The target is fatty acyl-CoA reductase from Zophobas morio, possibly a single domain of it.

Target sequence: MSNNSQIVNFFKNQTIFLTGGTGLIGKLLVEKLLRTSFDVKKIYILVRAKHGKNCQQRFDHFFNNSCFEKINQENKSKVSFISGDCRKPDLGLKSEDVDILKTETTCIIHAAANVNFR

Starting antibody Fv, numbered sequentially along VH and along VL: VH: QVQLVQSGAEVRKPGASVTVSCKTSGYSFTNSAIVWVRQAPGQGLEWMGVIFIKNGRTYFAQKFKGRVTLTRDTSTSTVFMELSSLRSDDTAIYYCARKYFVNNPGAFYSVFDFWGQGTLVTVSS VL: DIVMTQSPLSLPVTPGEAASISCRSSQSVQDSLGNNYLDWYLQKPGQSPQLLIYLASNRYTGVPHRFSGSGSGTEFTLKISRVEAEDVGVYYCMQNYDGRTFGQGTKVEIK

Backbone model:
Amino acid sequence: MSNNSQIVNFFKNQTIFLTGGTGLIGKLLVEKLLRTSFDVKKIYILVRAKHGKNCQQRFDHFFNNSCFEKINQENKSKVSFISGDCRKPDLGLKSEDVDILKTETTCIIHAAANVNFR
Amino acid sequence: QVQLVQSGAEVRKPGASVTVSCKTSGYSFTNSAIVWVRQAPGQGLEWMGVIFIKNGRTYFAQKFKGRVTLTRDTSTSTVFMELSSLRSDDTAIYYCARKYFVNNPGAFYSVFDFWGQGTLVTVSS
Amino acid sequence: DIVMTQSPLSLPVTPGEAASISCRSSQSVQDSLGNNYLDWYLQKPGQSPQLLIYLASNRYTGVPHRFSGSGSGTEFTLKISRVEAEDVGVYYCMQNYDGRTFGQGTKVEIK
């Protein structure tokens, strides 16, 4: 069995929480995880609030990149945004939302370039 | 199939405590949360609080802080709601419900999708 | 606490006709991503509540397409395009933005 098969099996049916997902490296990671072979269950992406943009506009903007050209709409729908800020305590989330994340997610990935969260 | 089965009706005097149980089946109990909602006779629904099963953390409506205790027993997949210092206006049907995370591309969100059958608690002198 | 106000409180309907229920919140239940944290529940006579609509406009699994939700911010509407006998009961909106609070309920009954 190849190393790619072991990586695919690790992510199968996983619910992933991702910081730094709107950056270039983060988008490339999301694209790889959204390939049908990985069969992830769900990806939550932490995003900061932005004025004047609704959820669909944020979704369309996120996927407006040629790196996603091979990802079908069904797999794109596995992405949901969580409003927060990785520079703040508890990522700027309410206590109940932190507990929801701890309950729902099985894998946490910090993809911020040149800055590691501890 | 998902089921939430509650303990039977209770009668109490003012000042006493009551415990209502909610036994779950058909889904992953430890990776879930259970909410409690009550309904006084002829009245609407009132949210009381939530317990997250994995870590036991609880959150309550302000009205119930200090009087409601939520606990769980993972070995029996059961949640317990204890209401203390009972008053006559605590007479109500008490429901447990599962907190379910919906698959929505724009939101980190949960709803109450499966409900127990309700438990009537009557508080009278 | 966010107060949820429903109107009407009683709604007699003729089978096959449309029904419309309003729900207003005392403050916005919309998050910074534009999600409206507003759900609709139906409690049929003698039954536990059941989920119909979540996030203002999304039908929950198995809910007939005659049910639709709309609105944003502080004003929301549940519509039933053609009321059936099985739709009788009390309809509740609930905000899930800051804690949870239910509206008073709207009793839908066949006239």
């Amino acid at each position: 069995m190849s190393n790619n098969s072991q990586i695919v099996n690790f992510f199968k049916n996983q619910t992933i929480f991702l910081t730094g997902g709107t950056g270039l490296i983060g988008k490339l990671l999301v694209e790889k995880l959204l390939r049908t072979s990985f069969d992830v269950k769900k990806i939550y992406i932490l995003v900061r609030a932005k004025h004047g943009k609704n959820c669909q506009q944020r979704f369309d903007h996120f996927f407006n990149n040629s790196c996603f050209e091979k990802i079908n709409q069904e797999n794109k729908s596995k992405v949901s945004f969580i409003s927060g800020d990785c520079r703040k305590p508890d990522l700027g989330l309410k206590s109940e939302d932190v507990d929801i994340l701890k309950t729902e997610t099985t894998c946490i990935i910090h993809a911020a370039a040149n800055v590691n969260f501890r | 199939q998902v089921q939430l089965v509650q303990s039977g009706a209770e009668v109490r005097k003012p000042g006493a405590s009551v415990t209502v149980s909610c036994k779950t089946s058909g889904y992953s109990f430890t990776n879930s949360a259970i909410v409690w909602v009550r309904q006084a006779p002829g009245q609407g629904l009132e949210w009381m609080g939530v317990i997250f099963i994995k870590n036991g953390r609880t959150y309550f409506a302000q009205k119930f802080k200090g009087r409601v205790t939520l606990t769980r027993d993972t070995s029996t997949s059961t949640v317990f709601m204890e209401l203390s210092s009972l008053r006559s206006d605590d007479t109500a049907i008490y429901y447990c419900a599962r907190k379910y995370f919906v698959n929505n591309p724009g939101a980190f969100y949960s709803v109450f999708d499966f409900w127990g059958q309700g438990t009537l608690v009557t508080v009278s002198s | 606490d966010i107060v949820m106000t429903q109107s009407p409180l009683s709604l007699p309907v003729t089978p096959g006709e449309a029904a419309s229920i309003s729900c207003r919140s005392s403050q916005s239940v919309q998050d910074s991503l534009g999600n409206n944290y507003l759900d609709w529940y139906l409690q049929k006579p003698g039954q536990s509540p059941q989920l119909l609509i979540y996030l203002a406009s999304n039908r929950y699994t198995g809910v007939p397409h005659r049910f639709s939700g709309s609105g944003s911010g502080t004003e929301f509407t549940l519509k039933i395009s053609r009321v059936e006998a099985e739709d009788v009961g009390v309809y509740y909106c609930m905000q899930n933005y800051d804690g949870r609070t239910f509206g008073q309920g709207t009793k839908v009954e066949i006239k």

All structures and outcomes here come from computed predictions, and none has been measured.

## Trial 1

Gain, loss or no change from VH N104->S with VL Y97->F?

Result: No predicted change, so the starting design remains the baseline. In CDR-H3, serine keeps the backbone hydrogen bond to target S80, which needs no particular side chain. In CDR-L3, phenylalanine only grazes target K94, losing tyrosine's backbone hydrogen bond at little apparent cost.

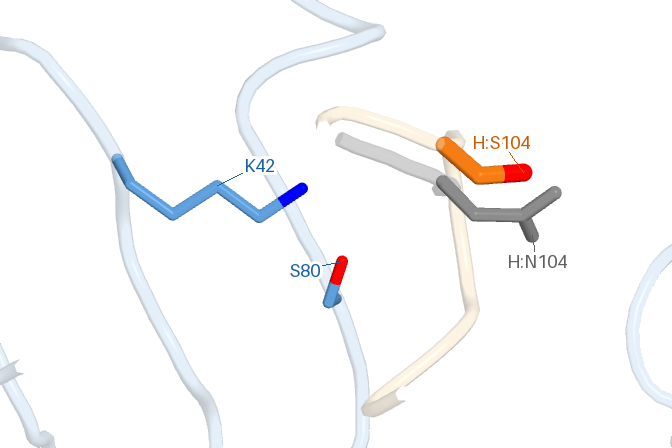
VH N104->S near target K42 and S80, with the old side chain gray, the new one orange and target residues blue. Here and below, any dashes link polar atoms that lie close in one sampled model; only those that persist from model to model count as bonds in the text.

## Trial 2

True or false: VH I34->V with VH A107->T strengthens binding?

Result: False; predicted binding is essentially unchanged. Neither residue at CDR-H1 position 34 makes steady target contact. In CDR-H3, alanine skims target S80 and F81, while threonine hydrogen-bonds to S80 through its backbone. VH G106 also gains a backbone bond with target V79, but the baseline stands.

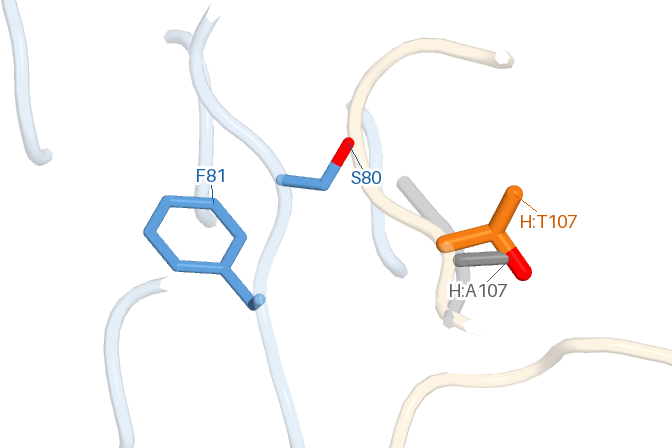
VH A107->T beside target S80 and F81.

## Trial 3

Do VH F101->P and VH A107->V together weaken binding?

Result: No, they are predicted to strengthen it, and both enter the baseline. Proline keeps phenylalanine's contact with target E104 but gives up I100. VH V107 and G106 form backbone hydrogen bonds along the target's V79–S80 strand. This comes despite losing the VH K99 salt bridge to target E96 and the VH N103 bond to target K42.

Similar strand bonds bring no gain in trial 2, so proline's stiffening of CDR-H3 may matter, though neither mutation is tested alone.

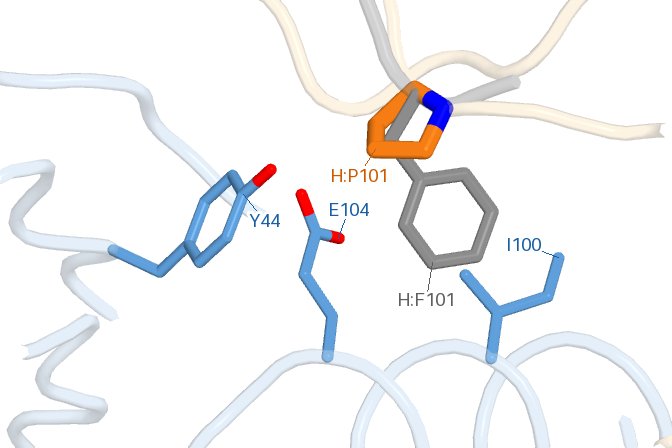
VH F101->P with target Y44, I100 and E104.

## Trial 4

Is the VH S110->T variant worse at binding than the baseline?

Result: Yes, it is predicted to be worse. Serine in CDR-H3 only brushes target I100, whereas threonine packs against it. Other contacts appear, but VH Y59 loses its bond to target S95 and its packing on D99, and VH P101 leaves target E104. The extra methyl group may nudge the antibody off this helix.

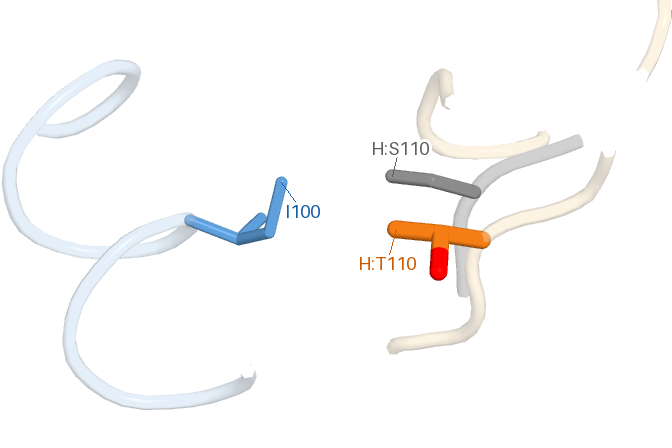
VH S110->T next to target I100.

## Trial 5

In brief, what is the expected effect of VH S110->I?

Result: It is expected to diminish binding sharply. The complex cannot be modelled reliably, so there are no new contacts to read. Isoleucine would ordinarily suit a hydrophobic neighbor like target I100, but this result and threonine's suggest too little room for a branched side chain.

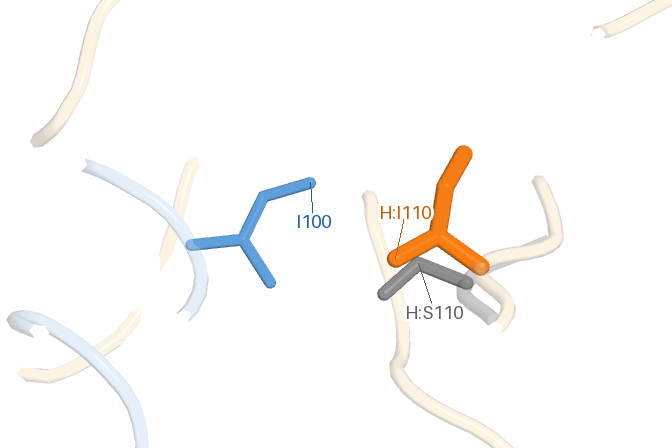
VH S110->I near target I100, laid onto the baseline's pose.

## Trial 6

Can you tell me if VL Y97->F with VL R100->P compromises binding?

Result: Yes, predicted binding is compromised. Within CDR-L3, phenylalanine retains the backbone bond to target K94, but proline cannot replace arginine's salt bridge to target E96. VH K99 pairs with E96 again, apparently without compensating. Since VL Y97->F is tolerated in trial 1's pair, losing the arginine is the likelier cause.

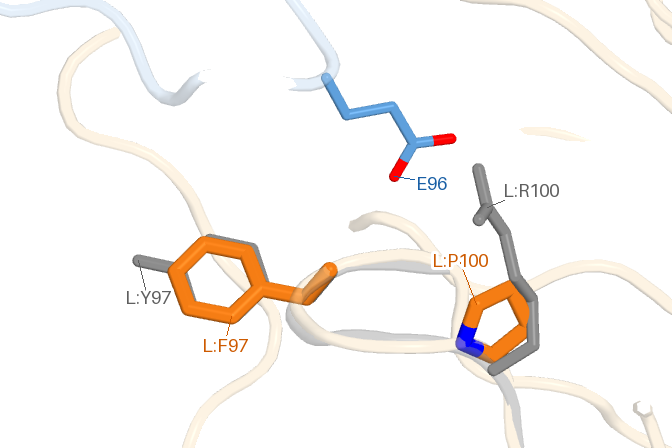
VL Y97->F and VL R100->P with target E96.

## Trial 7

Gain, loss or no change from VH G106->V with VL L33->Y?

Result: A large predicted loss, with no dependable binding position. In the baseline, the glycine lies against target V79 and S80, and the CDR-L1 leucine nestles among target V47, R58, F81, I82 and S83. Valine could distort the backbone pairing, or tyrosine could overfill leucine's niche; this trial cannot separate them.

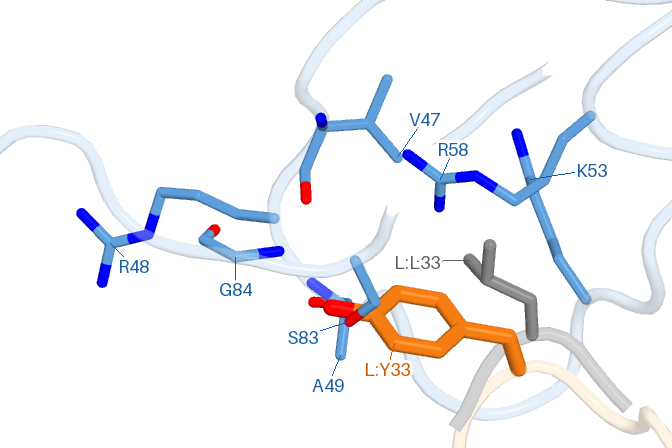
VL L33->Y laid onto the baseline's pose, with target residues including V47, R58 and S83.

## Trial 8

True or false: VH G106->P with VH F108->S strengthens binding?

Result: True, predicted binding improves, and both mutations join the baseline. Glycine offers only backbone bonds, while proline packs against target helix residues C55, Q56 and F59 and pairs its backbone with target F81. VH V107 and VL L33 also reach target C55.

Serine keeps only target Y44, surrendering phenylalanine's contacts with I82, D97, I100 and L101. Proline's rigid, nonpolar ring plausibly makes up for this, although the mutations arrive together.

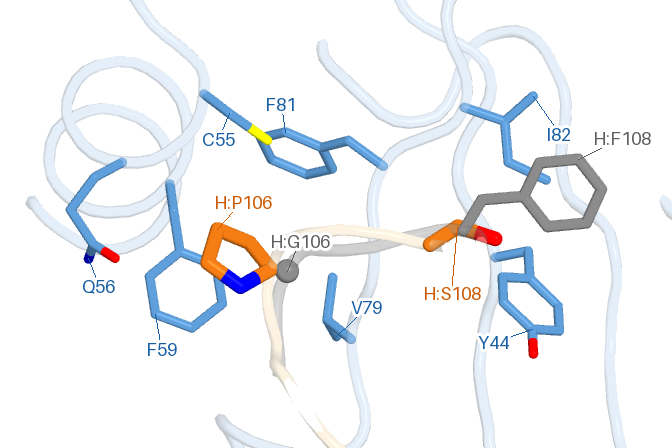
VH G106->P and VH F108->S with target residues including Y44, C55, F59 and F81.

## Trial 9

Do VH R57->L and VL R100->N together weaken binding?

Result: Yes, severely in the prediction, which yields no trustworthy complex. The CDR-H2 arginine forms a salt bridge with target D99, and the CDR-L3 arginine with target E96. Both replacements are uncharged, so the antibody probably loses much of its attraction to this acidic helix.

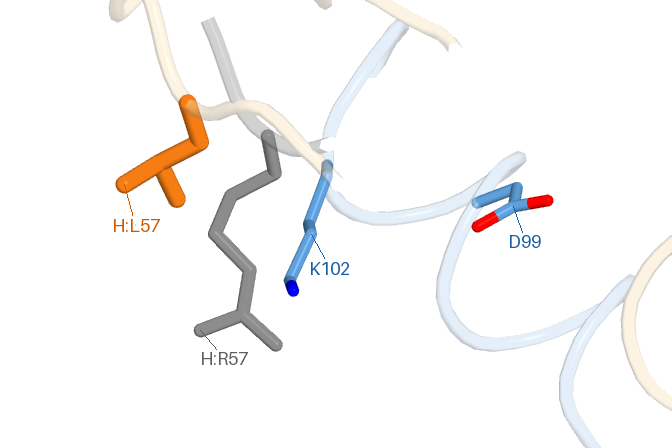
VH R57->L near target D99 and K102.

## Trial 10

Is the variant with VH R57->H and VH S108->F worse than the baseline?

Result: No, it is predicted to be equivalent, and the baseline stays. Histidine still packs on target D99, with a hydrogen bond replacing the salt bridge. Phenylalanine recovers its broad contacts around target I82 and I100, while VH V107 loses target C55. Either both mutations matter little or their effects cancel.

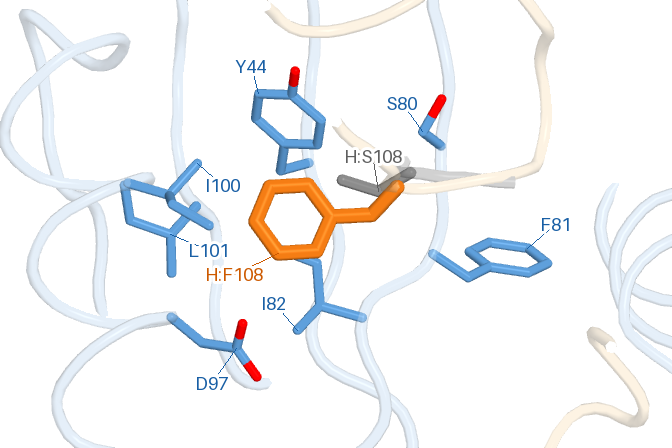
VH S108->F amid target residues including Y44, I82, I100 and L101.

## Trial 11

Briefly, what is the expected effect of VH N55->T with VH V107->I?

Result: They are expected to diminish binding greatly. In CDR-H2, threonine preserves asparagine's hydrogen bond to target D99 and adds packing on K102. In CDR-H3, isoleucine loses valine's contact with target C55 and merely skims S80 and F81. Trial 10 loses that C55 contact too, so these changes do not explain such a large drop.

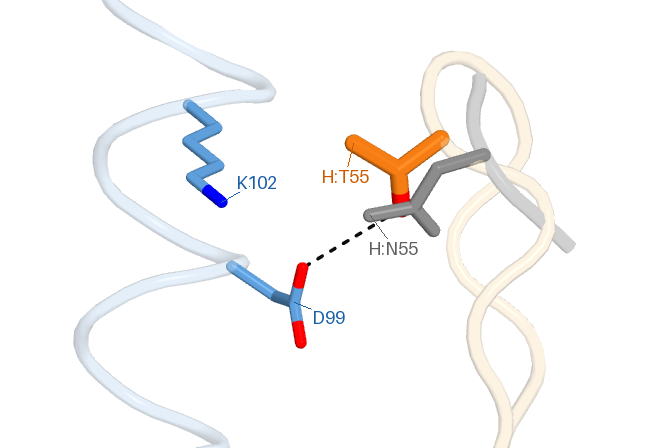
VH N55->T beside target D99 and K102.

## Trial 12

Can you tell me if VL L33->W compromises binding?

Result: Yes, predicted binding is badly compromised, and the antibody's placement becomes uncertain. Leucine fits against target V47, C55, F81 and S83, with a backbone bond to C55. Tryptophan is hydrophobic too, but probably too bulky, which would also fit the tyrosine in trial 7.

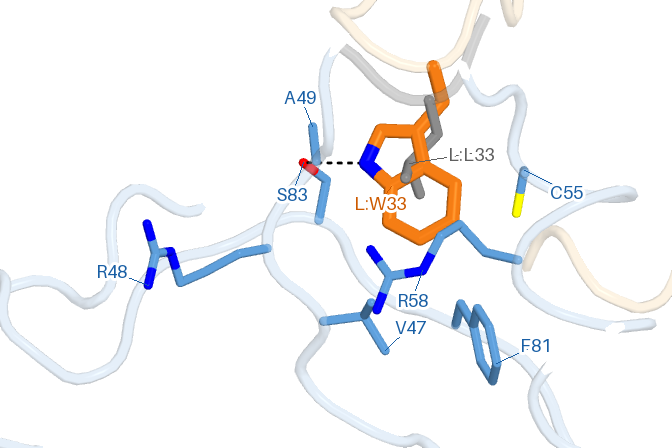
VL L33->W among target residues including V47, C55, F81 and S83.

## Trial 13

Gain, loss or no change from VH N104->D with VH P106->N?

Result: A large predicted loss, with no reliable model of the complex. VH N104 has no steady target contact in this baseline, whereas the proline rests on target C55, Q56 and F59. A flexible, polar replacement for that ring seems the likelier problem, though aspartate's new charge may contribute.

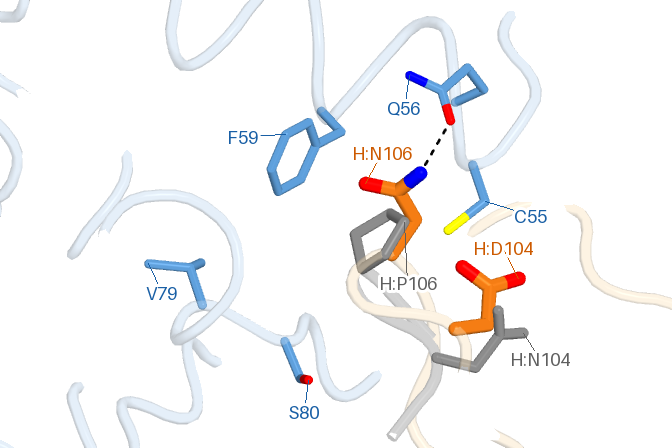
VH N104->D and VH P106->N with target C55, Q56, F59, V79 and S80.

## Trial 14

True or false: VH P106->S strengthens binding?

Result: False; predicted binding gets much weaker. Serine keeps target C55 and the backbone bond with F81 but loses Q56 and F59. New contacts from VH N103, N104 and P105 do not rescue it. This single mutation shows that proline matters here, probably through both its packing and its hold on the loop's shape.

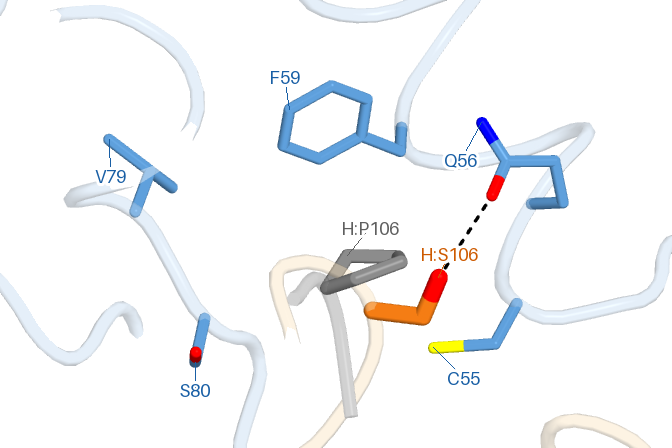
VH P106->S with target C55, Q56, F59, V79 and S80.

## Trial 15

Does VH P105->Y weaken binding?

Result: Yes, it is predicted to. Proline in CDR-H3 packs on target S77; tyrosine keeps that contact, reaches F59 and hydrogen-bonds to Q73. The added contacts do not account for a loss, which may instead reflect a looser loop without its adjacent prolines.

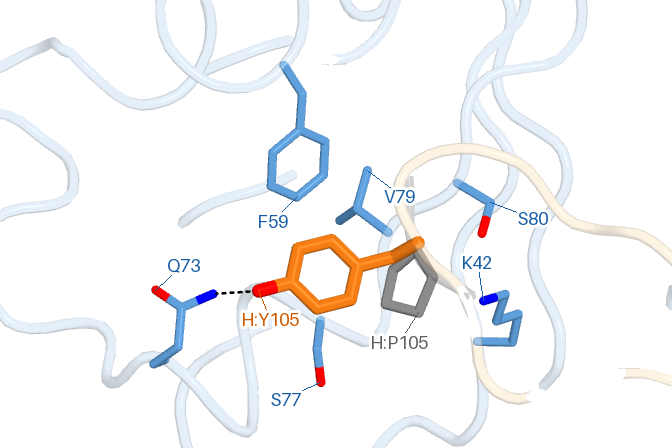
VH P105->Y with target residues including F59, Q73 and S77.

## Trial 16

Is the VL Y37->K variant worse at binding than the baseline?

Result: No, it is predicted to be better and becomes the baseline. Neither tyrosine nor lysine at this CDR-L1 position touches the target steadily, so direct contacts offer no explanation. An indirect effect on loop shape or overall charge is possible.

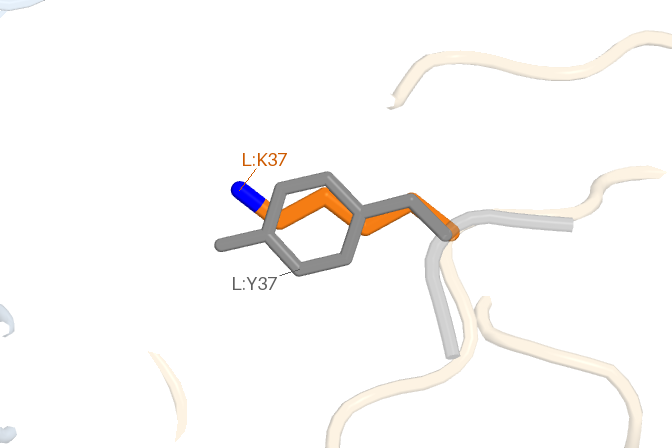
VL Y37->K, with no target residue close enough to draw.

## Trial 17

In short, what is the expected effect of VH F52->K with VH R57->W?

Result: They are expected to diminish binding drastically, leaving no credible arrangement of the complex. In the baseline's CDR-H2, phenylalanine covers target E96, D99 and I100, and arginine pairs with D99. Lysine might suit the acids but lacks the flat aromatic surface, while tryptophan replaces charge with bulk. Either could be responsible.

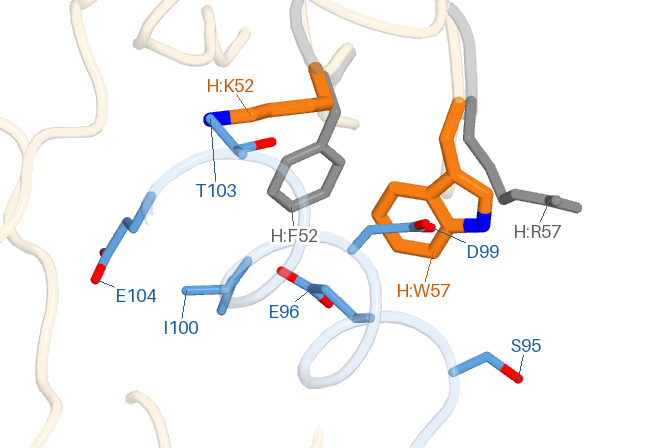
VH F52->K and VH R57->W laid onto the baseline's pose, with target residues including E96, D99 and I100.

## What the target favors

The best design comes from trial 16 and carries VH F101->P, G106->P, A107->V and F108->S with VL Y37->K. Its modelled interface is confident, and it is predicted to bind far better than the starting design.

Final sequence: VH: QVQLVQSGAEVRKPGASVTVSCKTSGYSFTNSAIVWVRQAPGQGLEWMGVIFIKNGRTYFAQKFKGRVTLTRDTSTSTVFMELSSLRSDDTAIYYCARKYPVNNPPVSYSVFDFWGQGTLVTVSS VL: DIVMTQSPLSLPVTPGEAASISCRSSQSVQDSLGNNKLDWYLQKPGQSPQLLIYLASNRYTGVPHRFSGSGSGTEFTLKISRVEAEDVGVYYCMQNYDGRTFGQGTKVEIK

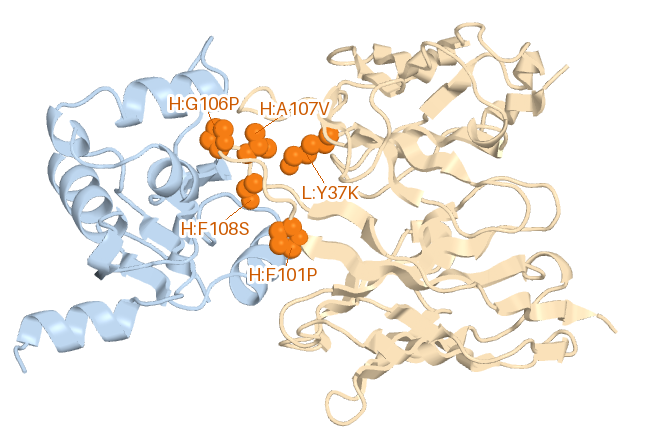
The final complex, with the target pale blue, the binder pale orange and side chains that differ from the start as orange spheres.

Along the target's acidic helix, the predictions favor a positive charge at VL 100 for E96, and hydrogen-bonding or positive partners for D99, supplied by VH N55, R57 and Y59. Aromatic VH F52 covers this helix, while VH P101 meets target E104.

At the target patch around C55, F59 and F81, they favor compact, nonpolar side chains: proline at VH 106 and leucine at VL 33, supported by VH P105 and V107. Lysine at VL 37 helps without steady contact, and VH 108 may accept either serine or phenylalanine.

The predictions argue against enlarging VH S110, putting aromatics at VL 33, replacing the prolines at VH 105 and 106, or removing both salt-bridging arginines. Extra contacts alone do not reliably improve predicted binding; fit and loop shape appear to matter more.